# An antibody Fv against a Methylocystaceae surface antigen domain

The target is a surface antigen domain-containing protein from Methylocystaceae: MASLLLALPLAACNSSAPPPVAAVAAAPEPPAPGVVGGGVGRELDEKDKAVAIAAQQEAVSSGSVKSWKGGHGAYGFITPGPETAGAGCRDYTHKIFINGRPQEGKGQACKSGDGWRVTS

The starting Fv, numbered sequentially along each chain, is: VH: QVQLVQSGAEVKKPGASVKVSCKGSGYRFTGHSMHWVRQAPGQRLEWIGEIYPLYSFTKYNQKFKGRVTLTVDISASTAYMELSSLRSEDTAVYYCARERKEEYDFIGFDIWGQGTLVTVSS VL: DVVMTQSPLSLPVTPGEPASISCRSSQSLLINNGYSFLNWYLQKPGQSPQLLIYGASNRASGVPDRFSGSGSGTDFTLKISRVEAEDVGVYYCMQDLYYPDTFGQGTKVEIK

Predicted complex (target, then binder):
Amino acid sequence: MASLLLALPLAACNSSAPPPVAAVAAAPEPPAPGVVGGGVGRELDEKDKAVAIAAQQEAVSSGSVKSWKGGHGAYGFITPGPETAGAGCRDYTHKIFINGRPQEGKGQACKSGDGWRVTS
Amino acid sequence: QVQLVQSGAEVKKPGASVKVSCKGSGYRFTGHSMHWVRQAPGQRLEWIGEIYPLYSFTKYNQKFKGRVTLTVDISASTAYMELSSLRSEDTAVYYCARERKEEYDFIGFDIWGQGTLVTVSS
Amino acid sequence: DVVMTQSPLSLPVTPGEPASISCRSSQSLLINNGYSFLNWYLQKPGQSPQLLIYGASNRASGVPDRFSGSGSGTDFTLKISRVEAEDVGVYYCMQDLYYPDTFGQGTKVEIK
């Protein structure tokens, strides 16, 4: 065992022996909220926020526009932008409509492993 | 070819549980949501709930909350609906249905499974 | 819950004749861009439902142009310009703007 000592590091939880890593390793890492919950989408209930956040992550992963709708008349669209050369990141725009009123924010996703992850 | 294929018919006694599977193929499973809908004999269609597969976020019809659990196995591209504490009124055909989550359109349930008959009898 | 009310509930038709089905919702399904969250499904005998119309008026892929939907807000209509034998079954309207999603009672269309 690489004595990764508890003094760790990264291995705060991951390398297969002592911390409570194994069982939770089956669950995907939670998506970052991105633009949702700040000034954009603050009025959404928690289940609608979760749907909106997941749609953001799916849009940046696929590179395609994604739509979502909530359960109380809210809905939105996420438009991912092109990859910025040399930066490994791309912008995205999230338009959210609540009671017909549009809100819009821009966020960023960056490469992480094999895919894109929302960072802001 | 986009398909949803469900598990076979089940016969259960009152008080038992049933778990129906729905395997999606021909599309990116995590890119769309999955709904469950049932139809008792001679009755209208009734929405049970929705799951977003990527992070297993769920929304339930309050009529079923507490008795229904929706889950997914992403690696198998399969959604599951488990209904517990079965009663004779739960006898119905249970459907899975995909809601497409792409583009600027809202298209409704564009692909349905073949249905699974669940019969609850003494 | 949003209540969806269809009329008529039974609709015997002669092949070649038009048919019309009404659907009313207890709340407006219209959003600010003019889209109404109203869908129509056909369930043929022994089959799963199939999507016919979404957004009140858009035909789903593969649906013949004899099917048309109209209406906005709370009042919607499905029309079949010339009914064919393959059109028999139960037609449902559904709203999917508010949870829970809700269906109408169904309209059984059959050849008389």
């Amino acid at each position: 065992m690489a004595s990764l000592l508890l003094a760790l590091p990264l291995a705060a939880c991951n390398s297969s022996a002592p911390p409570p890593v194994a069982a939770v390793a089956a669950a995907p890492e939670p998506p970052a909220p991105g633009v949702v919950g700040g000034g954009v989408g603050r009025e959404l209930d928690e289940k609608d926020k979760a749907v909106a956040i997941a749609a953001q992550q799916e849009a940046v992963s696929s590179g395609s526009v994604k739509s979502w709708k909530g359960g109380h008349g809210a809905y939105g669209f996420i438009t991912p932008g092109p990859e910025t050369a040399g930066a490994g990141c791309r912008d995205y725009t999230h338009k959210i409509f609540i009671n017909g009123r549009p809100q819009e924010g821009k966020g960023q996703a960056c490469k992480s492993g094999d895919g894109w992850r929302v960072t802001s | 070819q986009v398909q949803l294929v469900q598990s076979g018919a089940e016969v259960k006694k009152p008080g038992a549980s049933v778990k129906v599977s729905c395997k999606g193929s021909g599309y990116r499973f995590t890119g769309h949501s999955m709904h469950w809908v049932r139809q008792a004999p001679g009755q209208r269609l009734e929405w049970i709930g929705e799951i977003y597969p990527l992070y297993s976020f769920t929304k339930y019809n309050q009529k079923f909350k507490g008795r229904v659990t929706l889950t997914v196995d992403i690696s198998a591209s399969t959604a599951y609906m488990e209904l517990s504490s079965l009663r004779s009124e739960d006898t119905a055909v249970y459907y899975c249905a995909r809601e497409r989550k792409e583009e600027y359109d809202f298209i409704g349930f564009d692909i349905w499974g073949q249905g699974t008959l669940v019969t609850v009898s003494s | 819950d949003v209540v969806m009310t269809q009329s008529p509930l039974s609709l015997p038709v002669t092949p070649g004749e038009p048919a019309s089905i009404s659907c009313r919702s207890s709340q407006s399904l219209l959003i600010n861009n003019g889209y109404s969250f109203l869908n129509w499904y056909l369930q043929k005998p022994g089959q799963s439902p199939q999507l016919l119309i979404y957004g009140a008026s858009n035909r789903a892929s593969g649906v013949p142009d004899r099917f048309s939907g109209s209406g906005s807000g709370t009042d919607f209509t499905l029309k079949i310009s010339r009914v064919e034998a393959e059109d028999v079954g139960v037609y449902y309207c559904m709203q999917d703007l508010y949870y829970p999603d809700t269906f109408g009672q169904g309209t059984k269309v059959e050849i008389k």

All structures and binding effects here are computational predictions, with no experimental measurements behind them.

## CDR-H3 and the VL loops

The first mutant is VH E102Y + VL I31F. VH Glu102 forms a salt bridge with target Lys66, and VL Ile31 rests against target Tyr75. Once the pair is introduced, the Fv is predicted to become a much weaker binder. No reliable pose emerges. Losing the charge pair may contribute, but the two replacements cannot be judged separately.

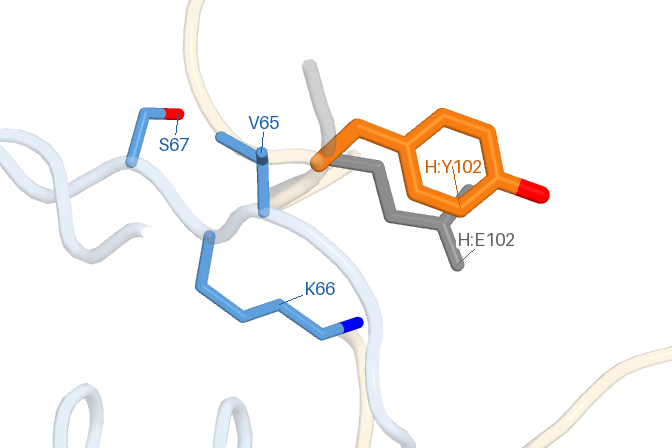
VH E102Y overlaid on the earlier pose, with the old side chain gray, the new one orange, and target Val65, Lys66 and Ser67 blue. Each close-up shows one of several predicted models, with close polar atoms joined by dashes; a bond that most other predictions lack is treated as absent in the text.

VL Y99S replaces a tyrosine that lies against target Gly70 and Gly71 and shares a backbone hydrogen bond with the latter. Predicted binding is improved relative to the start, and this mutant becomes the current lead. Serine keeps the bond, suggesting that this loop needs no ring. Meanwhile VH Lys59 leaves target Lys47 and Asp48 for the backbone of target Lys69.

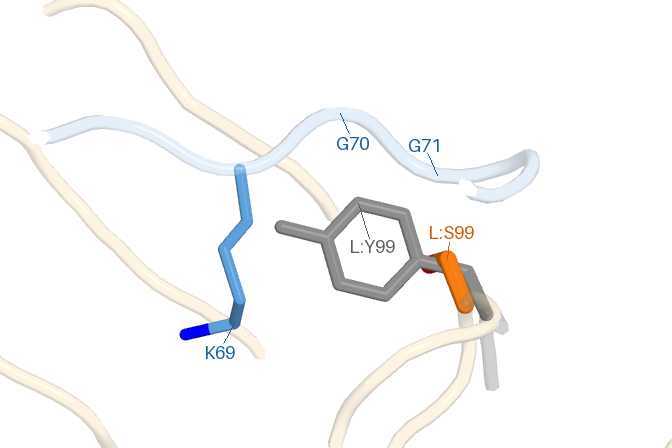
VL Y99S beside target Lys69, Gly70 and Gly71.

## The target helix and the Gly71 loop

VH L54K puts a positive charge where leucine contacts target Glu58. It yields a binder expected to grip far less firmly than the current lead. The model settles on no dependable pose, so the cause is unclear, but a nearby opposite charge is apparently not enough.

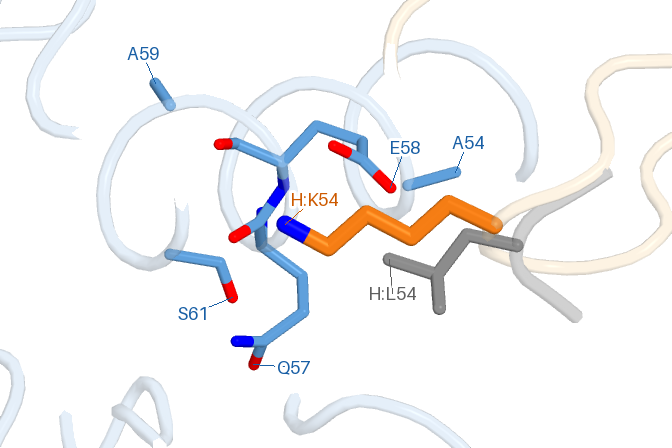
VH L54K overlaid on the earlier pose, near target Gln57 and Glu58.

VH Y55Q removes a ring that touches target Pro28, Pro31 and Gln57. The computed verdict is reduced binding. Glutamine reaches target Ala54 and Gln57 but neither proline, probably because it lacks the flat aromatic face that proline rings favor.

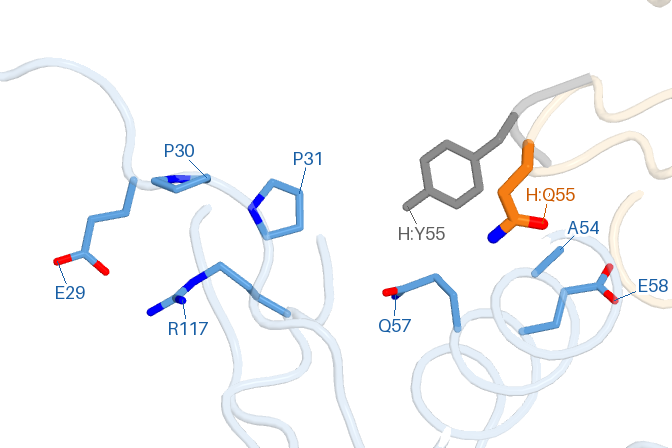
VH Y55Q among target Pro31, Ala54 and Gln57.

VL S99V changes the serine whose backbone bonds to target Gly71. Once valine is introduced, the modelled binder is neither tighter nor weaker, and serine stays. The bond persists, while VH Tyr52 and Thr58 gain helix contacts and VH Tyr55 loses one. Either compact side chain seems to suit a contact made through the backbone.

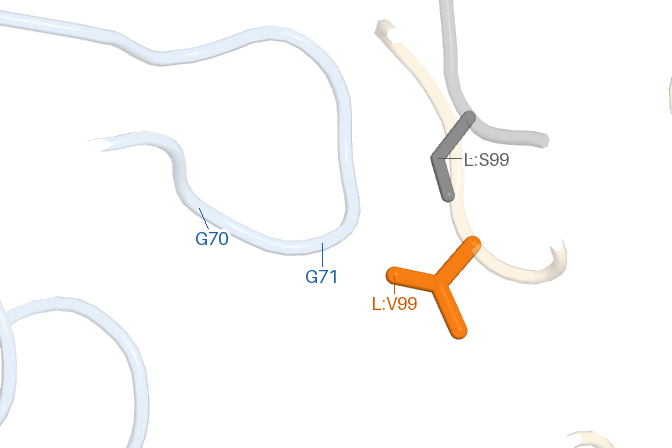
VL S99V beside target Gly70 and Gly71.

VH T30A trims a threonine that only grazes target Glu58. Predicted binding is greatly weakened relative to the current lead. Alanine makes no lasting target contact, VH Tyr55 leaves target Gln57, and VH Lys101 meets target Lys66. These small changes do not explain so large a loss.

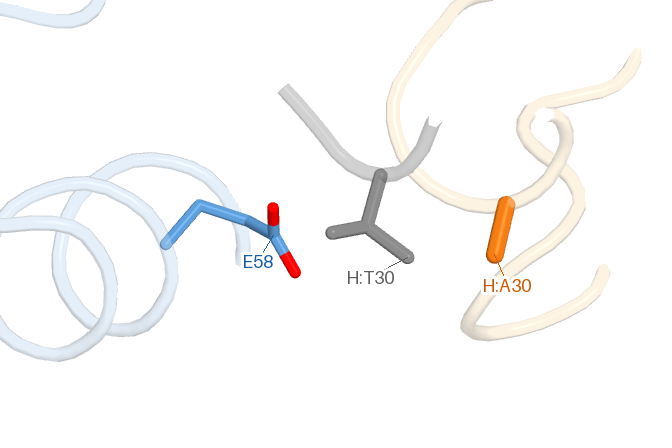
VH T30A near target Glu58.

## The target strands and their surroundings

VH K101W + Y104M alters two CDR-H3 residues. VH Lys101 pairs its backbone with that of target Ser67 and sits near the like charge of target Lys69. VH Tyr104 covers target Val65 and Phe77 and hydrogen-bonds to target Thr79. The pair yields a binder predicted to hold far less firmly than the current lead. With no trustworthy pose, neither replacement can be singled out.

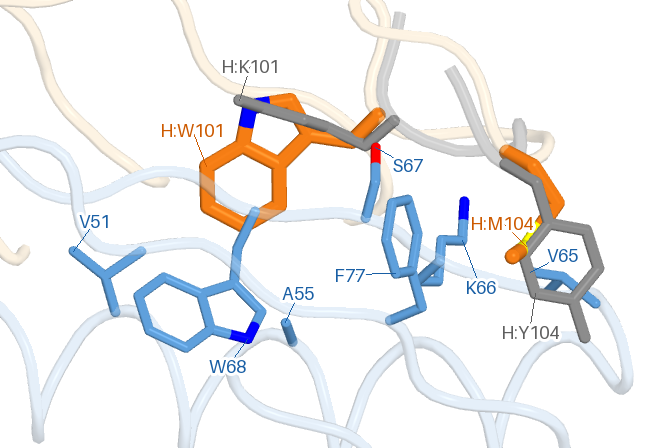
VH K101W + Y104M near target Val65, Ser67 and Phe77.

VH E102Q neutralizes the glutamate lying against target Lys66. The computed verdict is reduced binding. Glutamine only brushes target Val65 and Ser67, although VH Glu103 gains a backbone bond to target Val65. Since glutamine is about the size of glutamate, the lost charge is the likely cause.

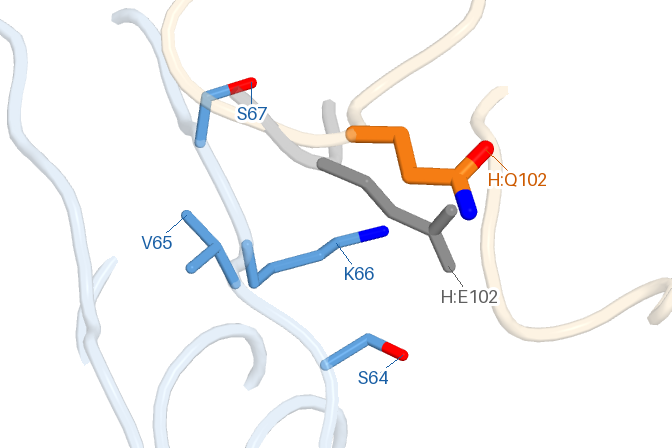
VH E102Q beside target Val65, Lys66 and Ser67.

VL L97Y enlarges a leucine that rests on target Gly73. Once it is introduced, the Fv becomes a weaker binder in the prediction. Tyrosine keeps the contact and adds a hydrogen bond to that glycine's backbone, so the contacts do not account for the loss.

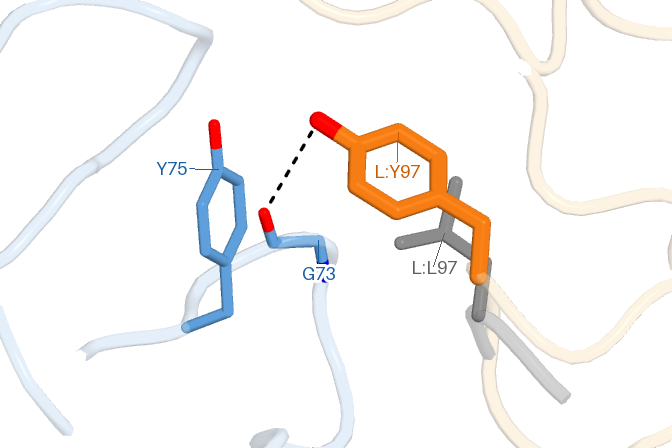
VL L97Y beside target Gly73 and Tyr75.

VH Y104I removes the tyrosine that spans target Val65, Phe77 and Thr79. Modelled binding is weakened relative to the current lead. The pose shifts, and isoleucine retains only target Val65 of the three, adding a backbone bond to target Ser67. A short, branched side chain probably cannot match the ring's reach across the strands.

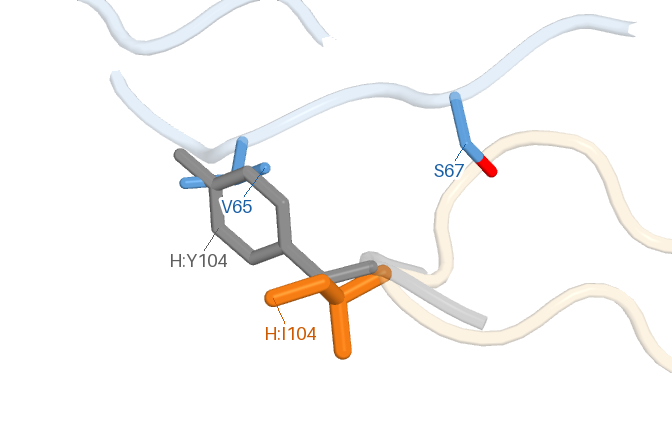
VH Y104I near target Val65 and Ser67, with the earlier binder overlaid on the new pose.

VH E99A removes a carboxylate that forms a salt bridge with target Lys69. It yields a binder expected to grip less firmly than the current lead. Alanine has no stable contact with the target. VH Lys59 regains its salt bridge to target Asp48, but this apparently does not make up for the one lost.

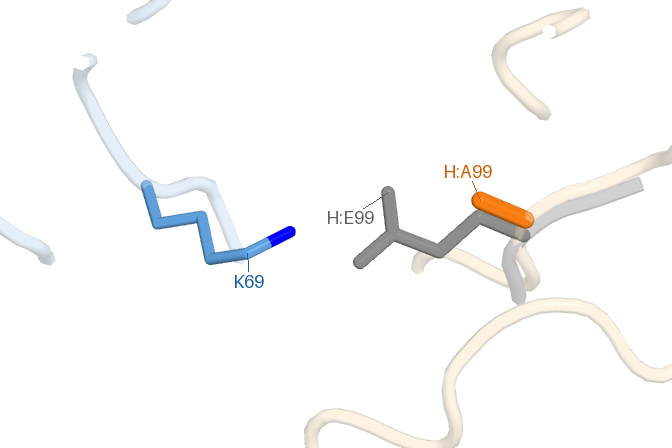
VH E99A near target Lys69.

VH E102H places histidine where glutamate meets target Lys66. The predicted verdict is reduced binding. Histidine finds no consistent partner on the target. Together with the glutamine mutant, this suggests that polarity alone cannot stand in for a negative charge here.

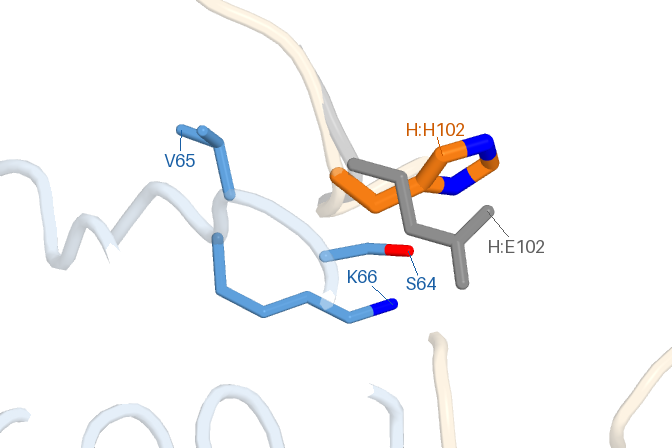
VH E102H near target Ser64, Val65 and Lys66.

VH L54H + E102Q changes the residues touching target Glu58 and Lys66, respectively. Once both are introduced, the Fv is predicted to bind more weakly. Histidine skims target Pro28 and Glu58, glutamine skims target Ser67, and VL Asp96 loses its salt bridge to target Lys69. VH E102Q is unfavorable alone, so the histidine's share is uncertain.

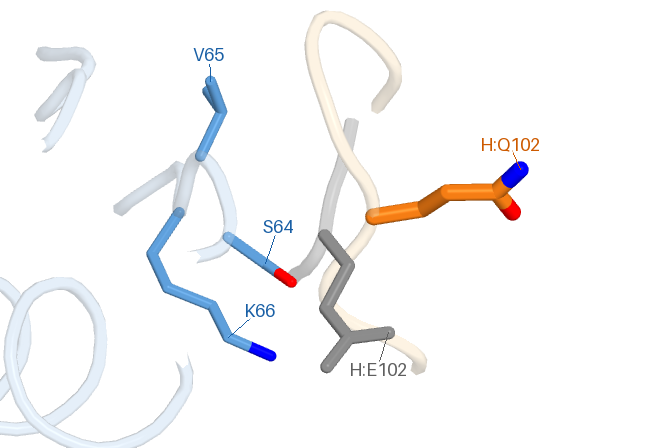
VH E102Q near target Ser64, Val65 and Lys66.

VH E103G strips the side chain from a glutamate in only light contact with target Val65, Lys66, Ser67 and Phe77. Computed binding is greatly improved, and this mutant, which retains VL Y99S, becomes the current lead.

Glycine touches the same residues just as lightly, but other contacts change. VH Lys101 settles against target Ser67, VH Phe106 reaches target Trp68, and the VH Thr58 backbone bonds to target Lys47. VH Gly31, Leu54 and Tyr55 let go of target Lys66, Glu58 and Gln57, respectively. Glycine's small size and backbone freedom may let CDR-H3 sit better against the strands.

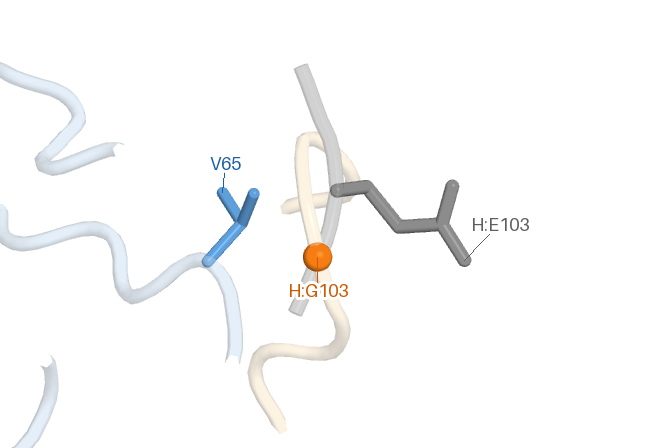
VH E103G beside target Val65.

## CDR-H2 and CDR-L1

VH L54I swaps in an isomer of the leucine, which now rests on target Pro28. It yields a binder predicted to grip less firmly than the current lead. Isoleucine scarcely reaches target Pro28 and Glu58, and both VH Phe106 and VL Phe37 lose target Tyr75. Shape seems to matter here, beyond hydrophobicity.

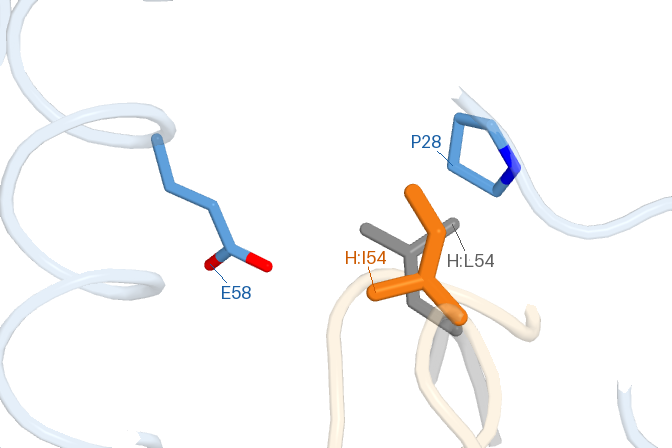
VH L54I near target Pro28 and Glu58.

VH F57L + VL F37L replaces two rings. VH Phe57 lies on target Ala50, Val51 and Ala54, and VL Phe37 on target Lys69 and Tyr75. The computed verdict is improved binding, and both replacements are kept.

VH Leu57 retains target Ala50 and Val51, and VL Leu37 retains target Lys69. VH Lys59 gains contact with target Lys47, and the VH Gly103 backbone bonds to target Ser67. However, VH Tyr104 loses its bond to target Thr79, and VH Phe106 leaves target Tyr75. Smaller side chains may ease the fit, though neither can be credited alone.

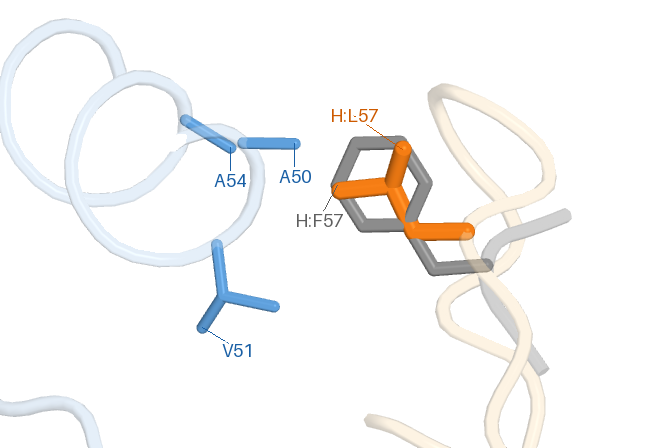
VH F57L beside target Ala50, Val51 and Ala54.

## The interface as a whole

The best design overall carries VH F57L + E103G and VL F37L + Y99S, and is predicted to bind far better than the start.

Its sequence is: VH: QVQLVQSGAEVKKPGASVKVSCKGSGYRFTGHSMHWVRQAPGQRLEWIGEIYPLYSLTKYNQKFKGRVTLTVDISASTAYMELSSLRSEDTAVYYCARERKEGYDFIGFDIWGQGTLVTVSS VL: DVVMTQSPLSLPVTPGEPASISCRSSQSLLINNGYSLLNWYLQKPGQSPQLLIYGASNRASGVPDRFSGSGSGTDFTLKISRVEAEDVGVYYCMQDLYSPDTFGQGTKVEIK

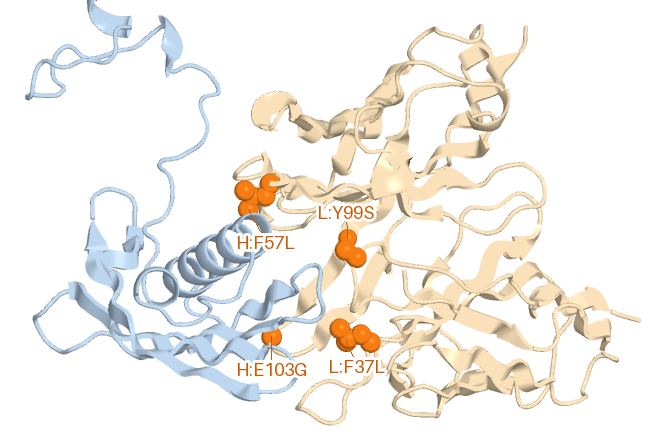
The whole final complex, with the target pale blue, the binder pale orange, and side chains that differ from the start as orange spheres.

The predictions favor acidic side chains facing the lysines of the target strand: VH Glu99 and VL Asp96 at target Lys69, and VH Glu102 near target Lys66. They favor aromatic rings at VH Tyr55, against target Pro28 and Pro31, and at VH Tyr104, across target Val65 and Phe77. VH Phe106 on the strands and the salt bridge from VH Arg28 to target Glu58 also carry the modelled interface, though no mutant tests them.

Elsewhere the models prefer modest size: glycine at VH 103, serine or valine at VL 99, and leucines at VH 57 and VL 37 taken together. They also favor keeping VH Thr30, VH Leu54 and VL Leu97. They argue against removing the charge at VH 99 or 102, giving up either of those two VH tyrosines, or setting bulky rings at VL 97 and 99 against the target's glycine-rich loop.